The target is a polyketide cyclase from Actinomycetes.

Target sequence: MNGQPGATREFTIVRELEAPRELVFRAWTDPEHLTRWFGPRGCSTPRASIATDVRPGGTWRATMVLDETGQEFPTGGFYLEVREPERLVLTWREPGGDDESVVTVVLADLGEGRTAMTFHQAGFTTEETRRGVHEGWSSAFDRLCEHVTDPEGKSA

Starting minibinder: SKGLSKEEKRARIRELIEKGAAVKMNAFIAITILLRLLDEDIPDEELQRKLEHVEEAARELEEAAAQ

Modelled complex:
């Protein structure tokens, strides 16, 4: 029996990346990297839409664009913790929305130029939101893995 | 929404998001839903669940506008 009105939901994704923590951290914080991987497959995140002020209290913004139609989906938030190259905590808040979630990225050195990335997001009010965001990040992280393995690849 | 064909459900989801339901949704969800609609073989049960999610967001948008 549910006894937690207003309880929030969460999820964690763990990925092993073939890149050192320093590159993975830059991939999360540098707009020139973010434009290459941010968002699920089938969308683009134009460089001009990305701004990151990577410090506690600094803002971040990005607008995802559906490739098929050009429809835009702006998003953003604030950094809460920035400890390069191992830890990033930020808020995720939609324009006009009431909900705010918190993203935590932890990067552990696995040696040999590899990183264990632990991604956690919490604060969802519904299971459907949690599931959909999980699906979106899973797709985006496939792109992240490809990007950090070949950061100067020929496709954009 | 229960009597709708899959194509009618797709059209309704796109319409609601276009009219602004996405404002009451996480941006990842809105774009992920639209991307998923490109799959012609999406199971009807999944499509119905996504339609209900978008319909709820649309109701929330209407409620906010009435305040």
């Amino acid at each position: 029996m549910n006894g937690q009105p207003g309880a929030t939901r969460e999820f964690t994704i763990v990925r092993e990346l073939e890149a050192p923590r320093e590159l993975v951290f830059r991939a999360w914080t540098d707009p020139e990297h973010l434009t290459r991987w941010f968002g699920p497959r089938g969308c683009s995140t134009p460089r001009a839409s990305i701004a990151t002020d990577v410090r506690p209290g600094g803002t971040w913004r990005a607008t995802m664009v559906l490739d098929e139609t050009g429809q835009e989906f702006p998003t953003g938030g604030f950094y809460l913790e920035v400890r390069e190259p191992e830890r990033l905590v930020l808020t995720w808040r939609e324009p006009g929305g009431d909900d705010e979630s918190v993203v935590t990225v932890v990067l552990a050195d696995l040696g040999e130029g590899r990183t264990a990335m632990t991604f956690h997001q919490a604060g969802f009010t519904t299971e459907e939101t949690r599931r959909g965001v999980h699906e979106g990040w899973s797709s985006a992280f496939d792109r992240l893995c490809e990007h950090v393995t070949d950061p100067e690849g020929k496709s954009a | 929404s229960k009597g709708l064909s899959k194509e009618e459900k797709r059209a309704r989801i796109r319409e609601l998001i276009e009219k602004g339901a996405a404002v009451k949704m996480n941006a990842f969800i809105a774009i992920t839903i639209l991307l998923r609609l490109l799959d012609e073989d999406i199971p009807d049960e999944e499509l119905q669940r996504k339609l209900e999610h978008v319909e709820e967001a649309a109701r929330e948008l209407e409620e906010a506008a009435a305040q």

All structures and binding effects here come from computation rather than measurement.

Step 1 makes L38->D and H53->F in the starting binder, and predicted affinity is much higher. In helix 3, F53 keeps the histidine's contact with target E128 and also reaches T126. In helix 2, D38 trades packing against target E68 for an unpromising pairing of negative charges. Elsewhere, binder I17 and V23 gain backbone hydrogen bonds to target Q71 and G97. The larger ring looks the likelier contributor, but neither edit is tested alone. This design becomes the reference, the best so far and the basis for further edits.

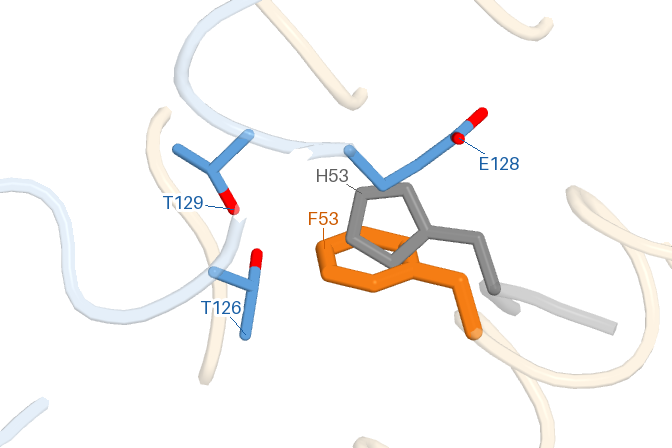
H53->F beside target T126, E128 and T129, with the old side chain gray, the new one orange and target residues blue. Only one of the repeated predictions is pictured each time, with dashes for its possible hydrogen bonds; the discussion ignores those that don't recur across predictions.

Step 2 tries N26->F and I31->L, with a strongly negative predicted effect. The binder's loop residue N26 rests against target W92 and V133, whereas F26 loses both and makes only a backbone hydrogen bond to E94. In helix 2, L31 keeps target P40, M64 and F73 and adds C43 and L66. That suggests the trouble is a bulky ring at 26, and both edits are dropped.

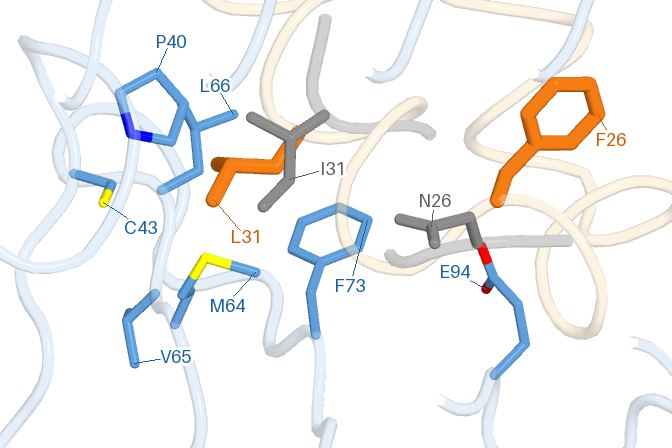
N26->F and I31->L with target P40, C43, M64, L66, F73 and E94.

In step 3, M25->L and T32->V are predicted to be tolerated, with no real gain. Either side chain at loop position 25 only grazes target E94. T32 in helix 2 lightly touches target P40, G132 and G136, while the similarly sized valine settles against E135. Both positions seem peripheral here, and the reference stands.

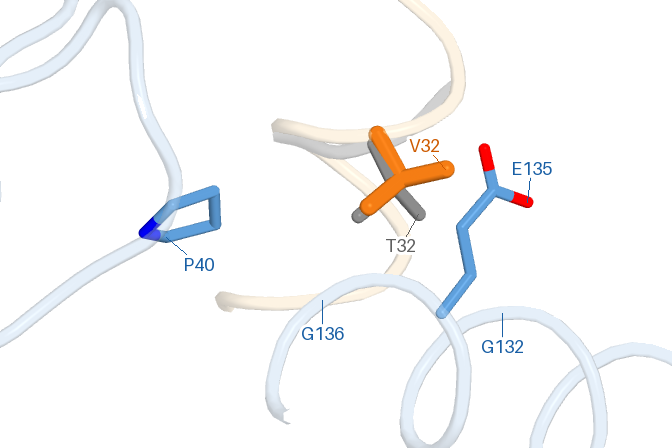
T32->V near target P40, G132, E135 and G136.

Step 4 pairs F28->Y with T32->F, and predicted affinity is lower. From helix 2, F28 sits in a largely nonpolar pocket formed by target P40, M64, W92, V133, G136 and W137. Tyrosine keeps these and adds G39, while F32 meets target E135 and G136. Burying a hydroxyl or crowding in another ring could be costly, though the contacts alone don't explain the decline. Neither edit is kept.

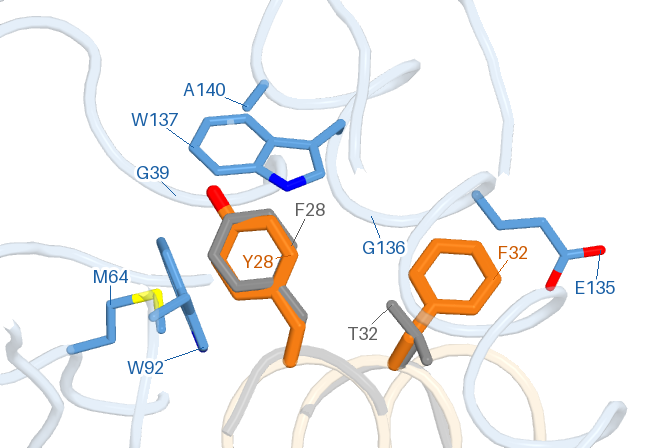
F28->Y and T32->F among target G39, M64, W92, E135, G136 and W137.

Step 5, M25->K with F28->I, is predicted to be severely damaging. K25 merely brushes target E94 and D99. I28 stays in the pocket but no longer reaches target P40, and binder V23 loses its backbone bond to target G97. A side chain that branches close to the backbone may fit the pocket poorly and shift the neighbouring loop. The reference is unchanged.

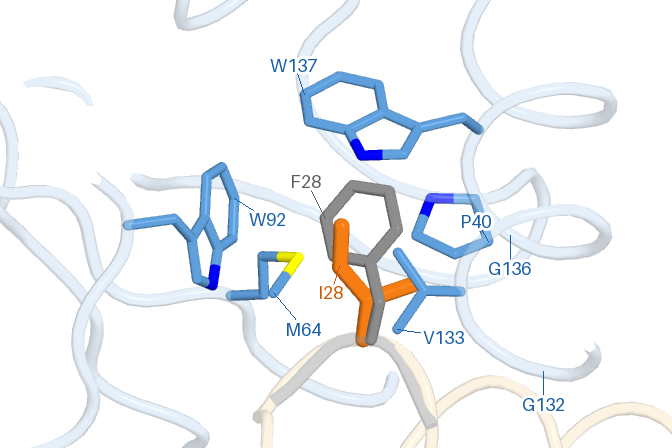
F28->I surrounded by target P40, M64, W92, V133 and W137.

Step 6 introduces K6->P and I29->S, and the predicted effect is positive. Position 6, in helix 1, has no lasting target contact before or after. In helix 2, I29 lies against target E128, T129 and G132, while serine touches only T129. Binder T32 gains a hydrogen bond to the backbone of target G132, so a smaller residue may let the helices sit together better, although the proline could also contribute. Both edits enter the new reference.

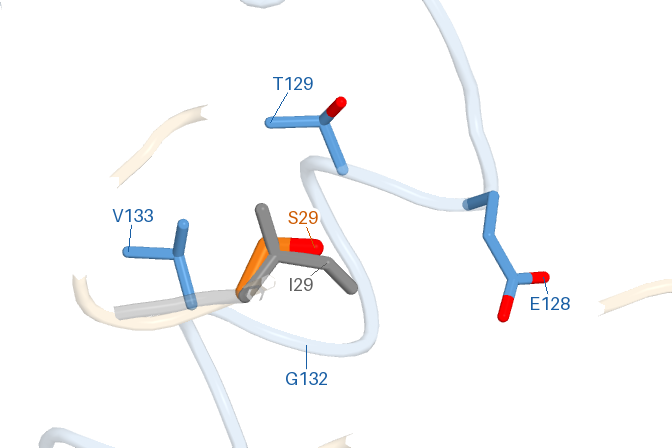
I29->S facing target E128, T129, G132 and V133.

With E18->A and R36->N in step 7, predicted affinity is about level. E18 in helix 1 only skims target T69 and Q71, so alanine has little to lose. N36 in helix 2 forms a hydrogen bond to target E135 where arginine had no stable partner, but such a bond may just replace one to water. Neither edit carries forward.

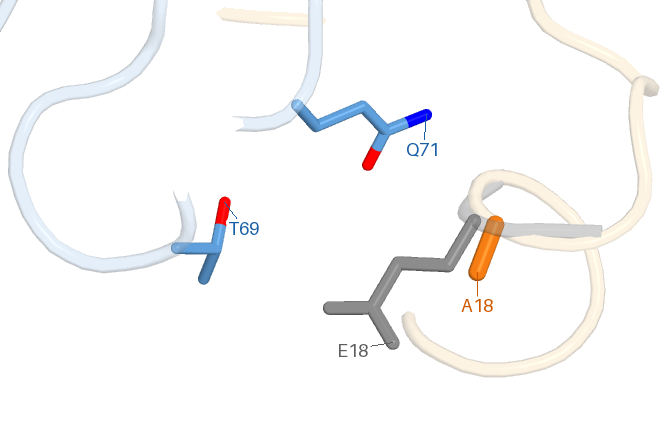
E18->A next to target T69 and Q71.

Step 8 combines F28->V and F53->Y, for a negative predicted effect. Valine retains target W92, V133 and G136 but gives up G39, P40, M64 and W137. Y53 preserves the ring's packing and adds a hydrogen bond to target T129. The underfilled pocket probably outweighs that addition, and the pair is discarded.

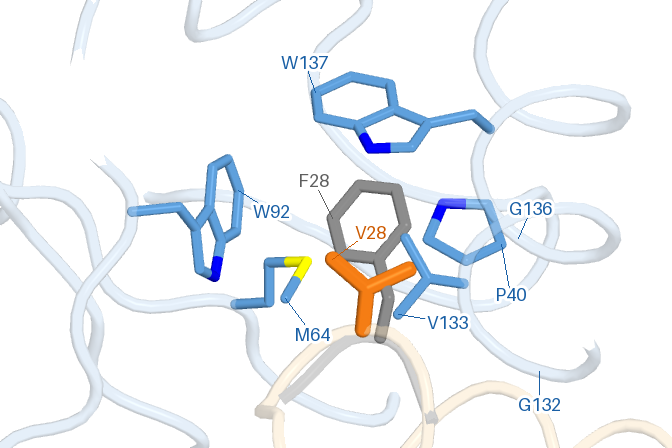
F28->V with target P40, M64, W92, V133, G136 and W137.

Step 9 makes F28->Y and I31->Y, and predicted affinity is far lower. The complex cannot be modelled reliably, so there are no new contacts to interpret. In the reference, I31 nestles against target P40, C43, M64 and F73, right beside the F28 pocket. Two tyrosines may be too bulky or polar for that shared surface, and neither is adopted.

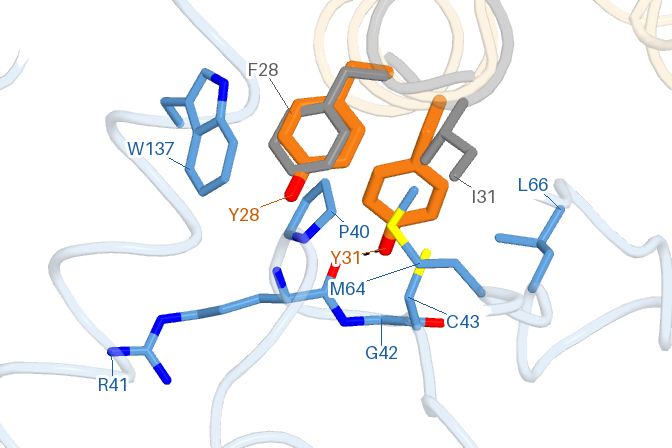
F28->Y and I31->Y with target P40, C43, M64, L66 and W137.

In step 10, E18->V and R49->Y are predicted to be damaging. Position 18 remains at the fringe, near target Q71. R49 in helix 3 has a salt bridge to target E128, which tyrosine hardly reaches. Losing that charge pair plausibly costs more than is saved by relieving repulsion from target R131. The reference stays.

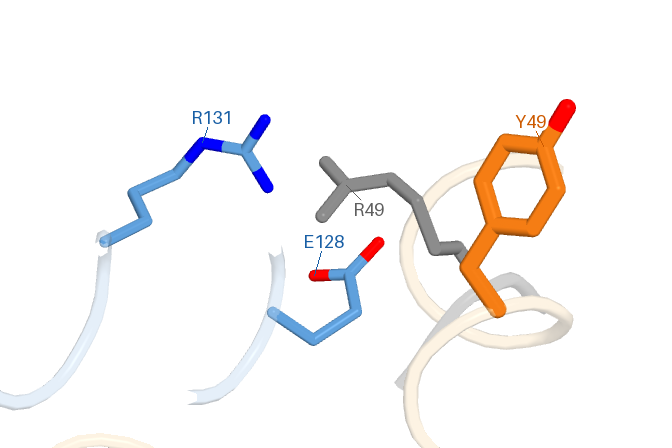
R49->Y alongside target E128 and R131.

Step 11 brings F28->L and L34->H, and the predicted effect is neutral. Leucine holds all of the phenylalanine's pocket contacts except target G39. It branches farther from the backbone than isoleucine or valine, which may be why it still reaches target P40. H34 in helix 2 keeps target L66 but lets go of F73. Without a gain, the edits are set aside.

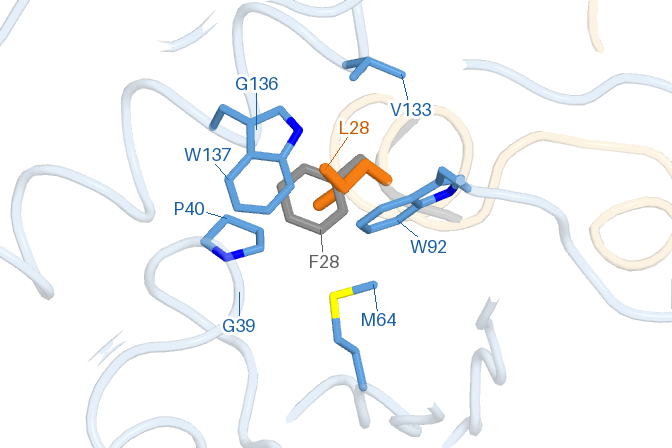
F28->L amid target G39, P40, M64, W92, V133 and W137.

Step 12 tests A27->G and L35->F, both in helix 2, and predicted affinity hardly moves. Glycine loses the alanine's packing and backbone hydrogen bond with target E94. F35 leans on target R41 and G42 instead of L66, which binder I31 now touches. Gains and losses may cancel, and the reference is retained.

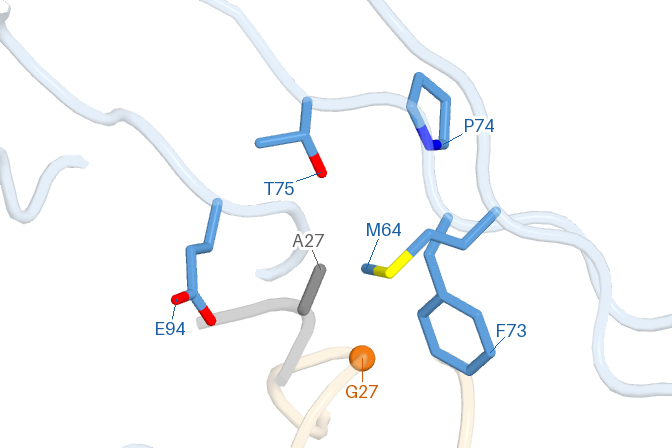
A27->G near target M64, F73 and E94.

For step 13, N26->R with K50->A, the predicted effect is strongly negative. R26 forms a salt bridge with target E94 and hydrogen bonds to the W92 and D99 backbones. In helix 3, A50 loses the lysine's salt bridge to target E128. That loss, the cost of confining a long charged residue at 26, or both could outweigh the new bonds. Both edits are rejected.

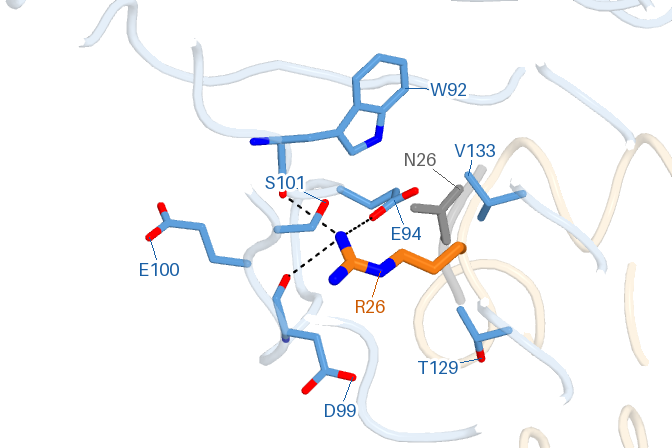
N26->R among target W92, E94, D99, T129 and V133.

Step 14 applies M25->K and N26->K, giving much lower predicted affinity. K25 lies against target G97, while K26 leaves target E94 and V133 for a salt bridge with D99. Binder K24 also loses its hydrogen bond to the backbone of target G96. Matching the acidic surface apparently does not make up for disturbing the loop's fit, so the reference holds.

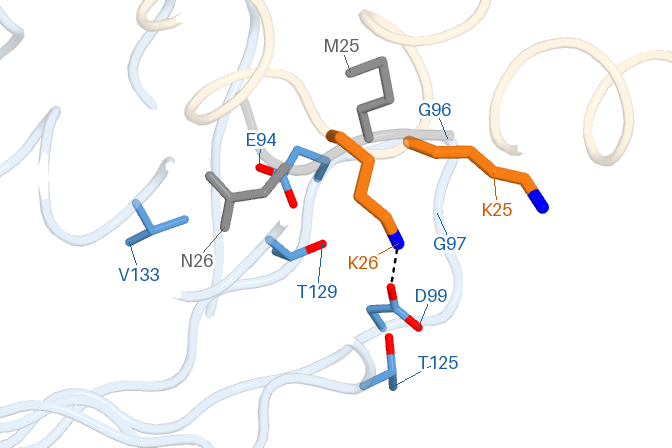
M25->K and N26->K with target E94, G96, G97, D99 and V133.

In step 15, F28->L and I31->T are predicted to be tolerated, without improvement. Leucine again covers most of the pocket. T31 keeps target C43 and F73 but loses P40 and M64, which L28 still touches. Position 31 thus appears to accept a smaller, somewhat polar residue, though neither edit is carried on.

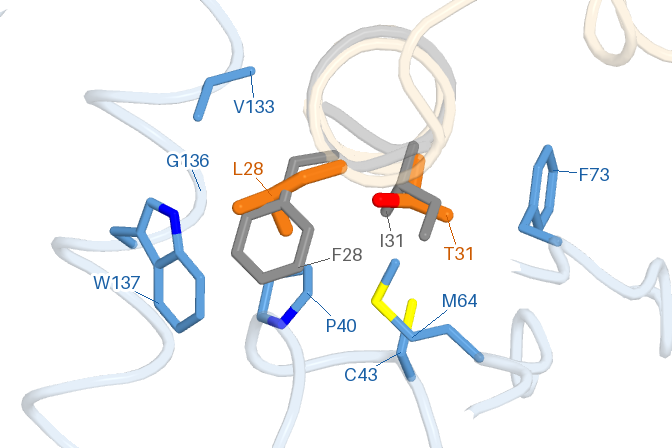
F28->L and I31->T against target P40, C43, M64, F73 and W137.

Step 16 makes K24->R and N26->H, and predicted affinity is lower. R24 preserves the loop's bond to the backbone of target G96. H26 adds hydrogen bonds to target W92 and E94, but binder A27 and L34 lose their packing with target E94 and F73, respectively. The ring may nudge helix 2 out of place, and the edits are not kept.

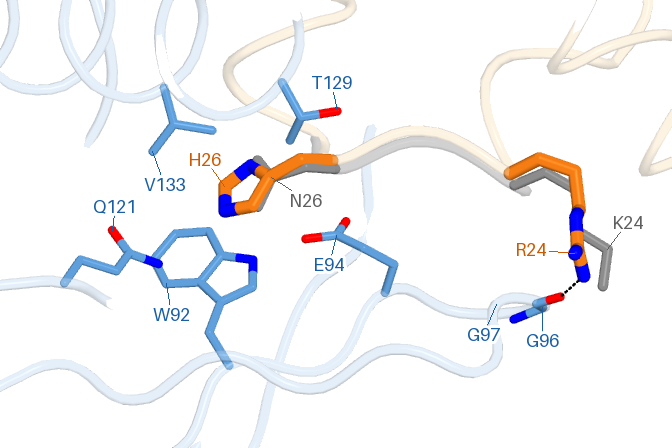
K24->R and N26->H beside target W92, E94, G96 and V133.

The best design overall is the step 6 reference, carrying K6->P, I29->S, L38->D and H53->F. Its predicted affinity is much higher than the starting binder's, and its interface is modelled with confidence.

Final sequence: SKGLSPEEKRARIRELIEKGAAVKMNAFSAITILLRLDDEDIPDEELQRKLEFVEEAARELEEAAAQ

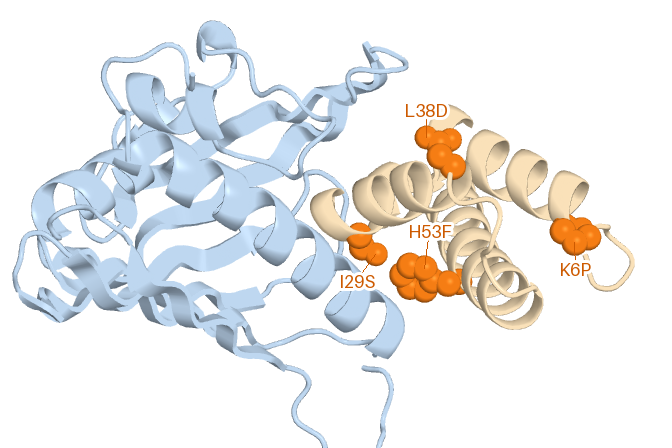
The whole final complex, with the target pale blue, the binder pale orange and side chains that differ from the start as orange spheres.

Against this target, the predictions favor a nonpolar anchor at binder position 28 that spans the pocket from target P40 and M64 to W92 and W137. Phenylalanine or leucine serves, while variants with valine, isoleucine or tyrosine fare worse. Beside it, binder A22, A30, I31 and L34 cover target F73, and position 31 accepts isoleucine or threonine. At binder position 26 they favor a compact, neutral asparagine, since every variant with a ring or a long positive side chain there has lower predicted affinity, even with extra polar bonds.

Around target E128 and T129, the favored arrangement is positive charge at binder positions 49 and 50, phenylalanine at 53 and a small serine at 29. Because edits always come in pairs, these preferences for single positions are inferences. Taken together, the predictions argue against underfilling the pocket, placing tyrosines at both 28 and 31, enlarging residue 26 or giving up the salt bridges to target E128.